# A nanobody against a thioredoxin family protein

The target was a thioredoxin family protein from the Bacteroidota/Chlorobiota group: MKNVAILGSGCSKCKVLEQRLQDLKAAHALDISVVKVTDLEQIISHGVMMTPGLVIDGQLKSVGTVPKDSQLLEWLKE

The starting nanobody, numbered sequentially rather than by an antibody scheme: EVQLVESGGGLVQPGGSLRLSCTASGMISGIYSEGWYRQAPGNQRELAATIYSDGSTYYADSVKGRFTISRDKNTVYLQMNSLKPEDTAVYYCHLALLLRGGRIRHYWGQGTQVTVSS

In silico complex, binder last:
């Protein structure tokens, strides 16, 4: 099981990223856990300067963007 | 009612090529992804390739560079080149629809056997 964290609170890109991850999880039956991290101090501690931050198994994969489904799947299948 | 019909499997020598086809029938709306899974004897079914509604593609590392997924109208193709014995499996067409309310509905083909042997 991979642990996925979305760093950010309430932004439009944050909501899109969350939905995209849930869609991928459902479409491919992925064994992943998706949580949102909304606490500002925790977001900053990951080095995220612009939301959303995407962290997979403790590694920061992207900031400030909503990656394409294919890119997300590649990271989730590593 | 959606039905998926695969074709194009068979027996081929190593280094050969096959082209799988998957034709969808019925009313189809809300396609999220179309793809091919495969299952070798004794293994779990694994994703080999998928194509998303925006046209972007994913390939498993084991097939990257050798397989190409594409679609044309209601048919999805998997071009398999440079086939290896390790590619021997039953290949299943998969369709994921995004329904209202955010649910994913899955459709599967019956599977087509691909055997790569000298």
């Amino acid at each position: 099981m991979k642990n996925v964290a979305i760093l950010g609170s309430g932004c439009s890109k944050c909501k899109v990223l969350e939905q995209r991850l849930q869609d991928l999880k459902a479409a491919h039956a992925l064994d992943i856990s998706v949580v949102k991290v909304t606490d500002l101090e925790q977001i900053i501690s990951h080095g995220v300067m612009m939301t959303p931050g995407l962290v997979i198994d403790g590694q920061l994969k992207s900031v400030g963007t909503v990656p394409k489904d294919s890119q997300l799947l590649e990271w989730l299948k590593e | 009612e959606v039905q998926l019909v695969e074709s194009g499997g068979g027996l081929v020598q190593p280094g050969g090529s096959l082209r799988l086809s998957c034709t969808a029938s019925g009313m189809i709306s809300g396609i999220y992804s179309e793809g091919w899974y495969r299952q070798a004897p004794g293994n779990q079914r694994e994703l080999a390739a998928t194509i998303y509604s925006d046209g972007s593609t994913y390939y498993a590392d084991s097939v990257k560079g050798r397989f190409t997924i594409s679609r044309d109208k209601n048919t999805v193709y998997l071009q398999m080149n440079s086939l290896k014995p390790e590619d021997t499996a039953v290949y299943y067409c998969h369709l994921a629809l995004l329904l209202r309310g955010g649910r994913i509905r899955h459709y599967w083909g019956q599977g087509t056997q691909v055997t790569v042997s000298s």

All structures and effects on binding described here were computed, not measured.

## Light contacts in the CDR loops

The first variant put lysine in place of the binder's Ser33 and glycine in place of its Leu98. Ser33 had only grazed target Ala27 and His28, and Leu98 had brushed target Asp23. The pair was predicted to destabilize the complex, and no reliable binding mode emerged. Lysine may have been too long, or glycine may have loosened CDR3.

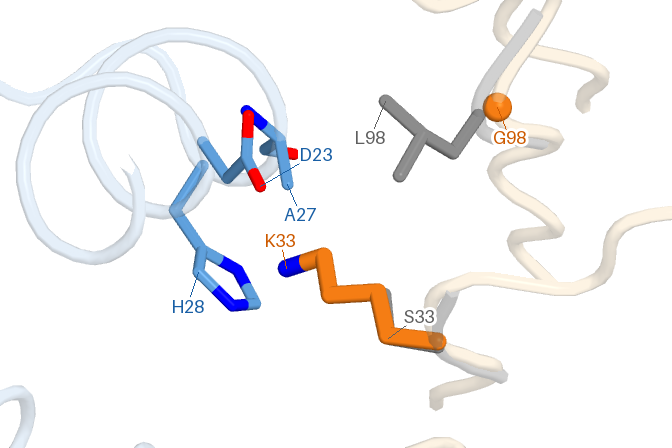
Lysine for Ser33 and glycine for Leu98, overlaid on the earlier pose near target Asp23, Ala27 and His28, with old side chains gray, new ones orange and target residues blue. Each close-up shows one of several predicted models, with close polar atoms joined by dashes; the discussion ignores those that don't recur across predictions.

The starting nanobody remained the working design and next received asparagine in place of Ser33 and aspartate in place of Ser56, which lay at the fringe of target Ser70. Predicted affinity decreased, and the binder's placement became uncertain. Crowding at position 33 or repulsion between Asp56 and the target's nearby acidic residues could have been responsible.

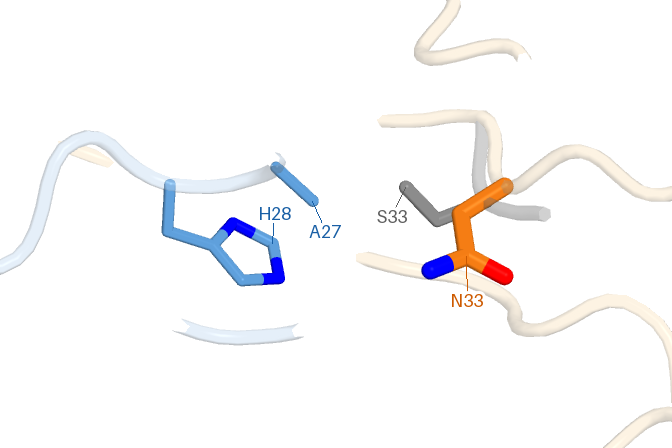
Asparagine for Ser33, overlaid on the earlier pose beside target Ala27 and His28.

## The CDR2 aromatic residues

Serine in place of Tyr52 was combined with valine in place of Ile104. Tyr52 had rested against target Leu24, Asp69 and Ser70 and hydrogen-bonded to target His28, while Ile104 had touched target Ala26. The modelled interface deteriorated, leaving no dependable pose. Both mutations shortened side chains, probably sacrificing buried surface.

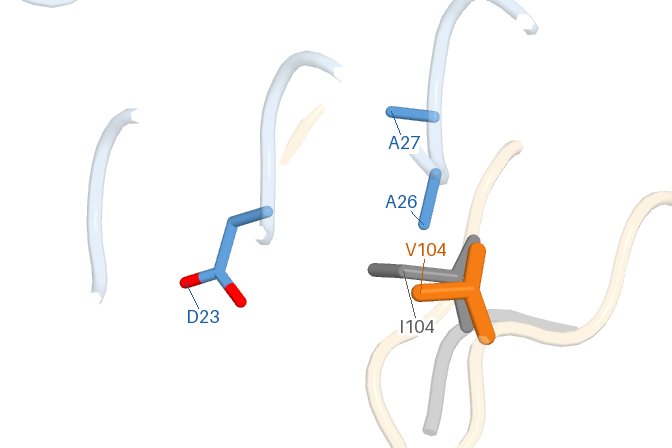
Valine for Ile104, overlaid on the earlier pose near target Asp23, Ala26 and Ala27.

Leucine in place of Tyr58 removed a binder ring that lay along target Leu73, Glu74 and Lys77. This mutation was predicted to destabilize the complex. With no trustworthy pose to inspect, it was unclear whether leucine's shape or the loss of the hydroxyl mattered.

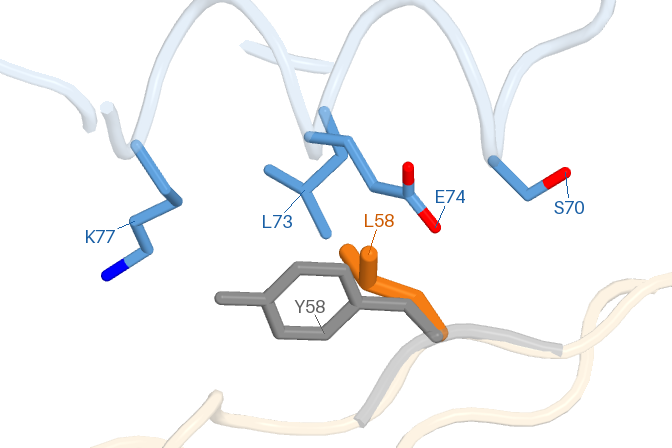
Leucine for Tyr58, overlaid on the earlier pose near target Ser70, Leu73, Glu74 and Lys77.

Another variant changed both tyrosines, with arginine in place of Tyr52, beside target Leu24 and His28, and phenylalanine in place of Tyr58, beside target Leu73. Predicted affinity fell, and the docking was unresolved. A charged arginine might have suited the surface around Leu24 poorly, although its effect was not isolated.

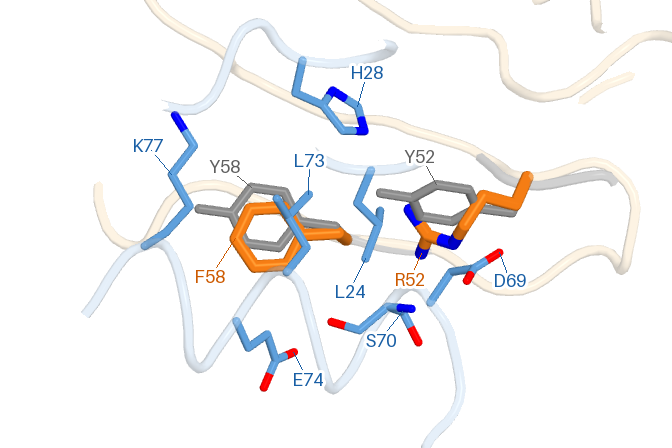
Arginine for Tyr52 and phenylalanine for Tyr58, overlaid on the earlier pose near target Leu24, His28, Leu73 and Lys77.

## CDR1 beside target Ala27

Threonine in place of Ser33 added just a methyl group where the binder skimmed target Ala27 and His28. The modelled interface deteriorated, with no convincing arrangement of the partners. Together with the lysine and asparagine variants, this suggested little room for anything larger than serine.

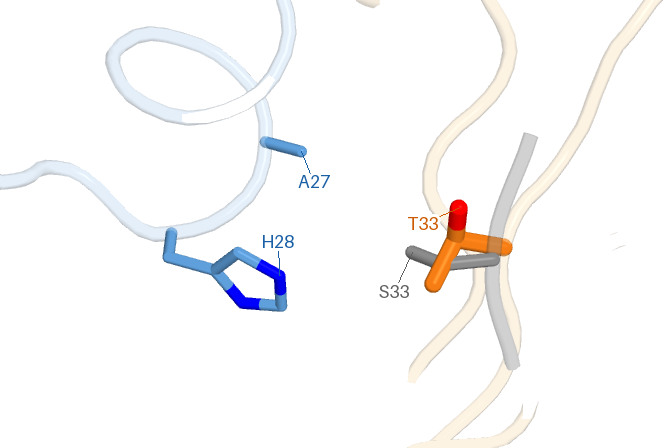
Threonine for Ser33, overlaid on the earlier pose beside target Ala27 and His28.

Next door, leucine in place of Tyr32 took away a ring that leaned on target Asp23 and Ala27. Predicted affinity decreased, and the pose was unreliable. Leucine probably could not cover the helix as a flat, long tyrosine did.

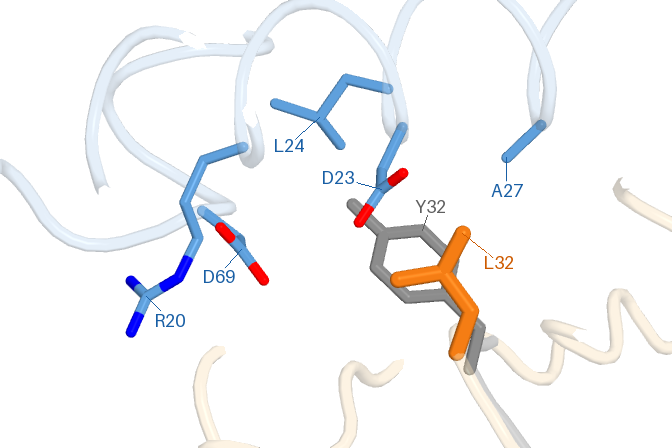
Leucine for Tyr32, with target Arg20, Asp23, Leu24, Ala27 and Asp69.

## Binder positions 50 and 52, between the target helices

Serine in place of Tyr52 was then tested alone, removing the side chain that met target Leu24, His28, Asp69 and Ser70. It was predicted to destabilize the complex and gave no settled pose. Shrinking this residue was therefore sufficient for a setback, presumably because it left a gap between the target's helices.

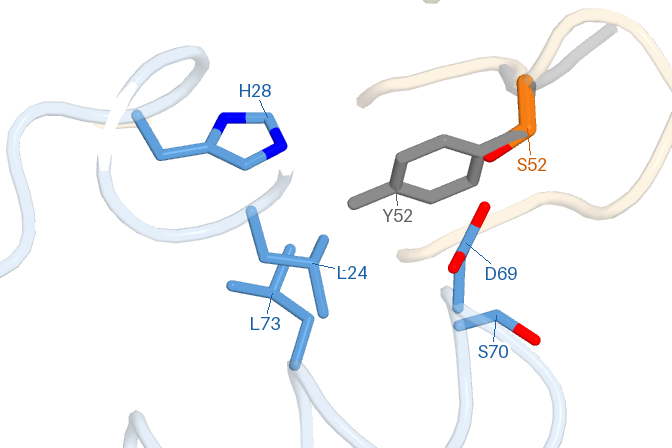
Serine for Tyr52, overlaid on the earlier pose near target Leu24, His28, Asp69, Ser70 and Leu73.

Serine in place of Tyr52 was also paired with asparagine in place of His106, a CDR3 residue that touched target Ala27 and hydrogen-bonded to the backbone of target Ala26. The modelled interface deteriorated, and the binder's position was doubtful. Since Ser52 alone had done the same, little could be learned about Asn106.

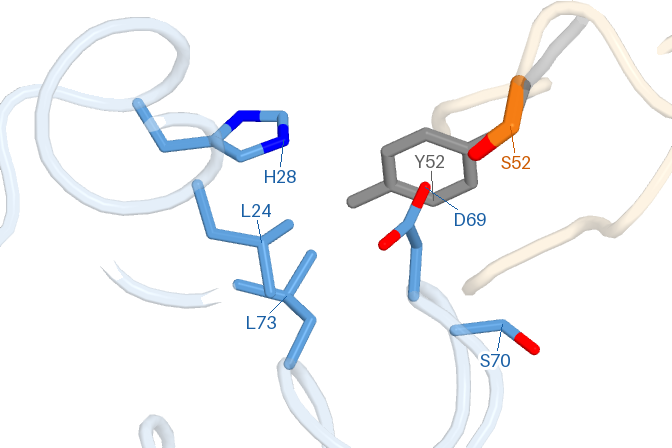
Serine for Tyr52 in the double mutant, overlaid on the earlier pose near target Leu24, His28, Asp69 and Ser70.

Phenylalanine in place of Tyr52 kept the ring that lay against target Leu24, Asp69 and Ser70, but removed the hydroxyl available for hydrogen bonding to target His28. Predicted affinity increased greatly, and this variant became the working design.

Phe52 retained the ring contacts and also reached target Leu73. Elsewhere on the binder, Ser33 now hydrogen-bonded to His28, and Tyr32 gained contacts with Leu24 and Asp69. The likely explanation was that a nonpolar ring settled more closely against the two leucines while His28 found another polar partner. A hydrogen bond need not be worth keeping if it hinders the surrounding fit.

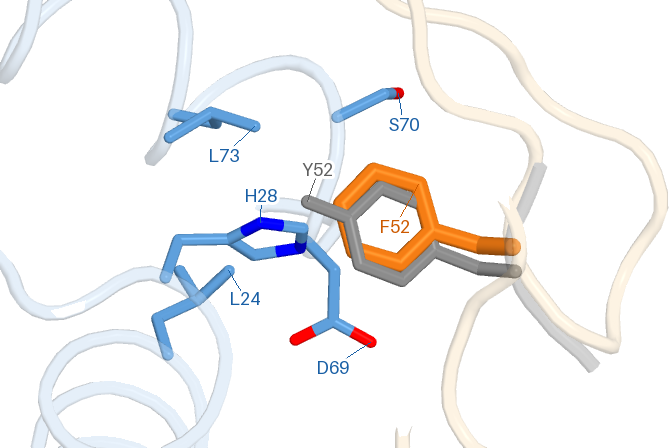
Phenylalanine for Tyr52, with target Leu24, His28, Asp69, Ser70 and Leu73.

The next variant had leucine in place of Phe52, the ring against target Leu24 and Leu73, and isoleucine in place of Leu98, at the edge of target Asp23. The combination was predicted to destabilize the complex. The binder adopted a different pose, with Leu52 against target Met49 and Ile98 making no consistent contact. Hydrophobicity alone may not have been enough at position 52, though either mutation could have contributed.

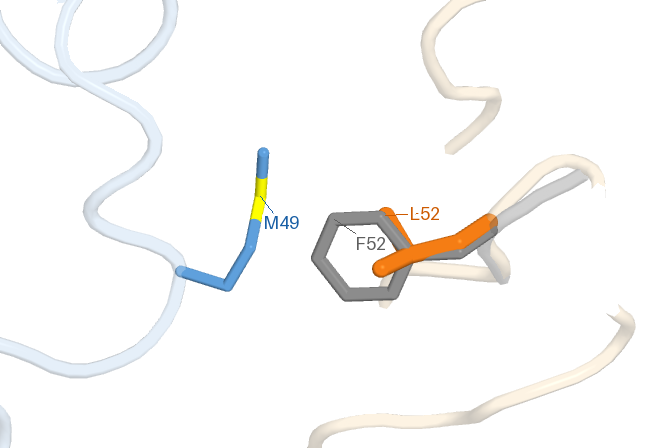
Leucine for Phe52 near target Met49, with the previous binder overlaid on the new pose.

Valine in place of Thr50 exchanged a hydroxyl for a methyl group on a binder residue touching target His28. The modelled interface improved, and Val50 joined Phe52 in the working design. Valine kept the His28 contact and added one with target Leu73, while binder Leu47 lost touch with His28. With nearly the same shape as threonine, valine probably offered the leucine a better nonpolar partner.

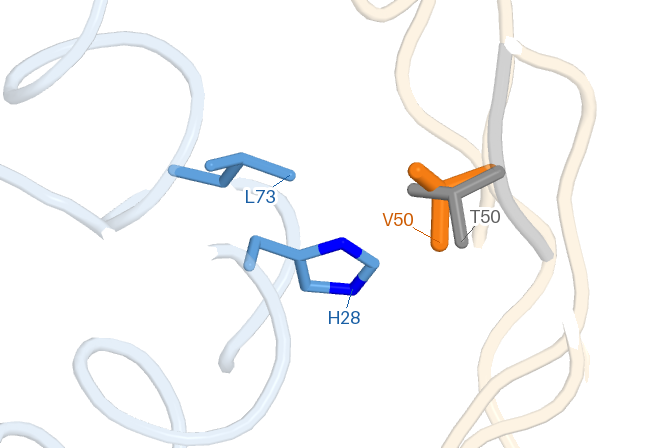
Valine for Thr50, with target His28 and Leu73.

Threonine in place of Phe52 came together with valine in place of Ile104. The ring had contacted target Leu24, Asp69, Ser70 and Leu73, and the isoleucine now covered target Ala26 and Ala27. Predicted affinity dropped sharply. The binder shifted to another pose, with Thr52 just reaching target Met49 and Val104 against target Ser45. Losing the ring was a plausible cause, but Val104 was never tested alone.

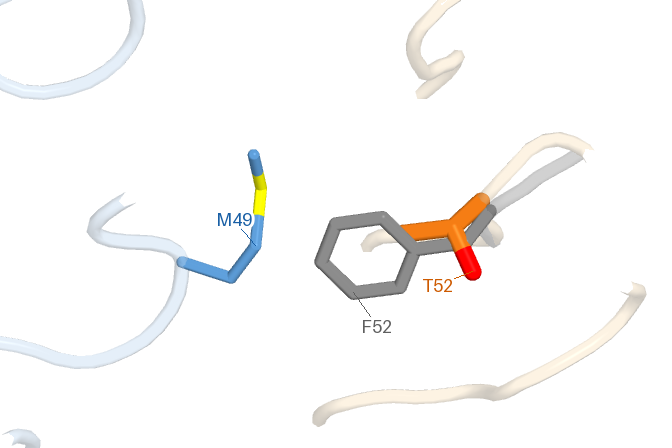
Threonine for Phe52 near target Met49, with the previous binder overlaid on the new pose.

Tyrosine in place of Phe52 returned the hydroxyl to the ring beside target Leu24 and Leu73, this time with Val50 present. The modelled interface deteriorated severely, and no credible pose remained. This supported the inference that the site favored a ring without a polar tip.

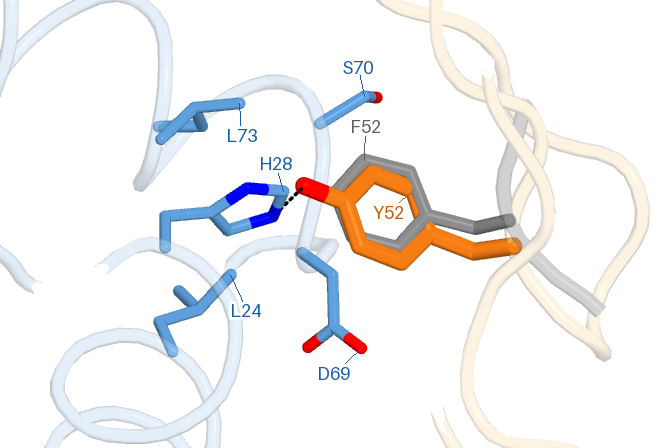
Tyrosine for Phe52, with target Leu24, His28, Asp69, Ser70 and Leu73.

## The residues flanking the central ring

Valine in place of Tyr58 was combined with asparagine in place of His106. The tyrosine had spanned target Leu73, Glu74 and Lys77, and the histidine had touched target Ala27 while hydrogen-bonding to the Ala26 backbone. The pair was predicted to stabilize the complex, and both mutations entered the working design.

Val58 contacted target Ser70, Leu73 and Lys77, and Asn106 kept the backbone hydrogen bond but not the Ala27 contact. In the binder's framework, Leu47 reached Leu73, and Asp61 formed a salt bridge with Lys77, though it also approached the like-charged Glu74. Compact, β-branched valine may have let the framework move closer. Leucine had fared differently at position 58, but in another background, and neither of the present mutations could be credited alone.

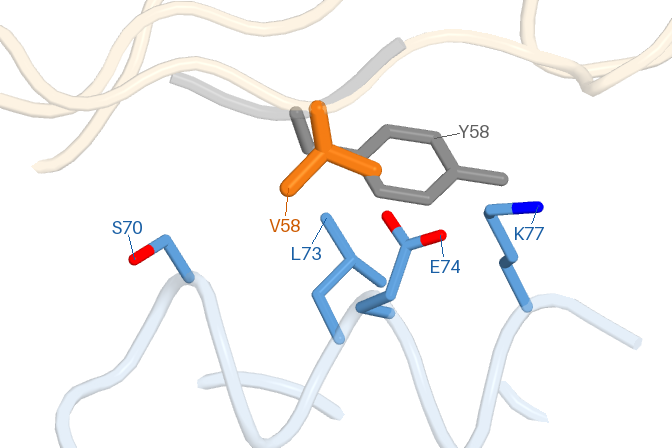
Valine for Tyr58, with target Ser70, Leu73, Glu74 and Lys77.

Lysine in place of Tyr32 was tried with tyrosine in place of Phe52. Tyr32 now lay against target Asp23, Leu24, Ala27 and Asp69 and hydrogen-bonded to Asp69, while Phe52 sat against target Leu24, Asp69, Ser70 and Leu73. Predicted affinity decreased steeply, and the binding mode was indeterminate. Tyr52 had already caused a large loss by itself, so lysine's share was unknown, but its charge near the two aspartates brought no rescue.

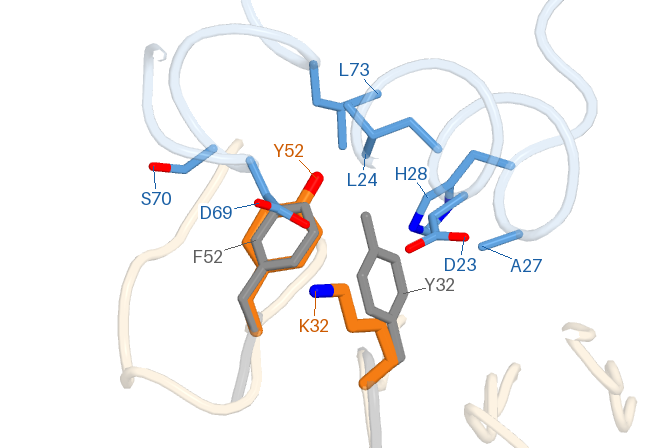
Lysine for Tyr32 and tyrosine for Phe52, overlaid on the earlier pose near target Asp23, Leu24, His28, Asp69 and Leu73.

## What the target asks of a binder

The best design carried Val50, Phe52, Val58 and Asn106. Its interface was confidently modelled, and its predicted affinity was far above that of the starting nanobody.

Its sequence: EVQLVESGGGLVQPGGSLRLSCTASGMISGIYSEGWYRQAPGNQRELAAVIFSDGSTVYADSVKGRFTISRDKNTVYLQMNSLKPEDTAVYYCHLALLLRGGRIRNYWGQGTQVTVSS

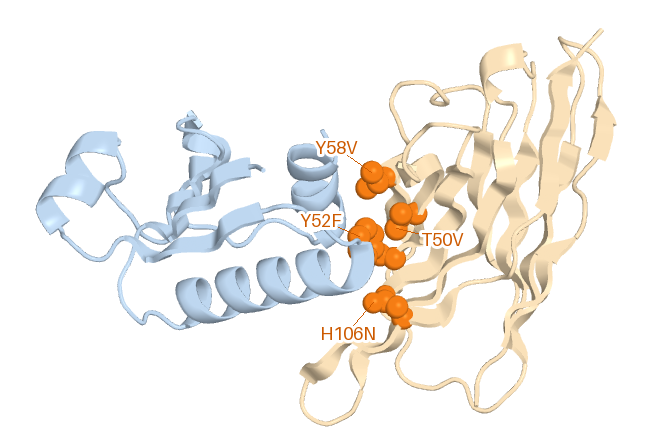
The final complex, with the target pale blue, the binder pale orange and side chains that differ from the start as orange spheres.

The predictions favor a nonpolar core against target Leu24 and Leu73, with phenylalanine at binder position 52 supported by Val50, Leu47 and Val58. They also favor tyrosine at position 32, whose ring covered target Asp23, Leu24 and Ala27 and which hydrogen-bonded to Asp69. Position 33 appears to need a small serine, which joined binder Tyr37 in hydrogen bonding to target His28.

Around this core, the model placed binder Ala96 and Ile104 against the target's Ala27, with His94 and Asn106 bonding to the backbones of Ala27 and Ala26, respectively. Binder Ser56 hydrogen-bonded to target Ser70. Binder Asp61 and Lys64 formed salt bridges with target Lys77 and Glu74, although each also lay near a like charge. None of these peripheral contacts was tested in isolation.

The predictions argue against enlarging Ser33, trading Tyr32 for leucine, and giving position 52 either a hydroxyl or a non-aromatic side chain.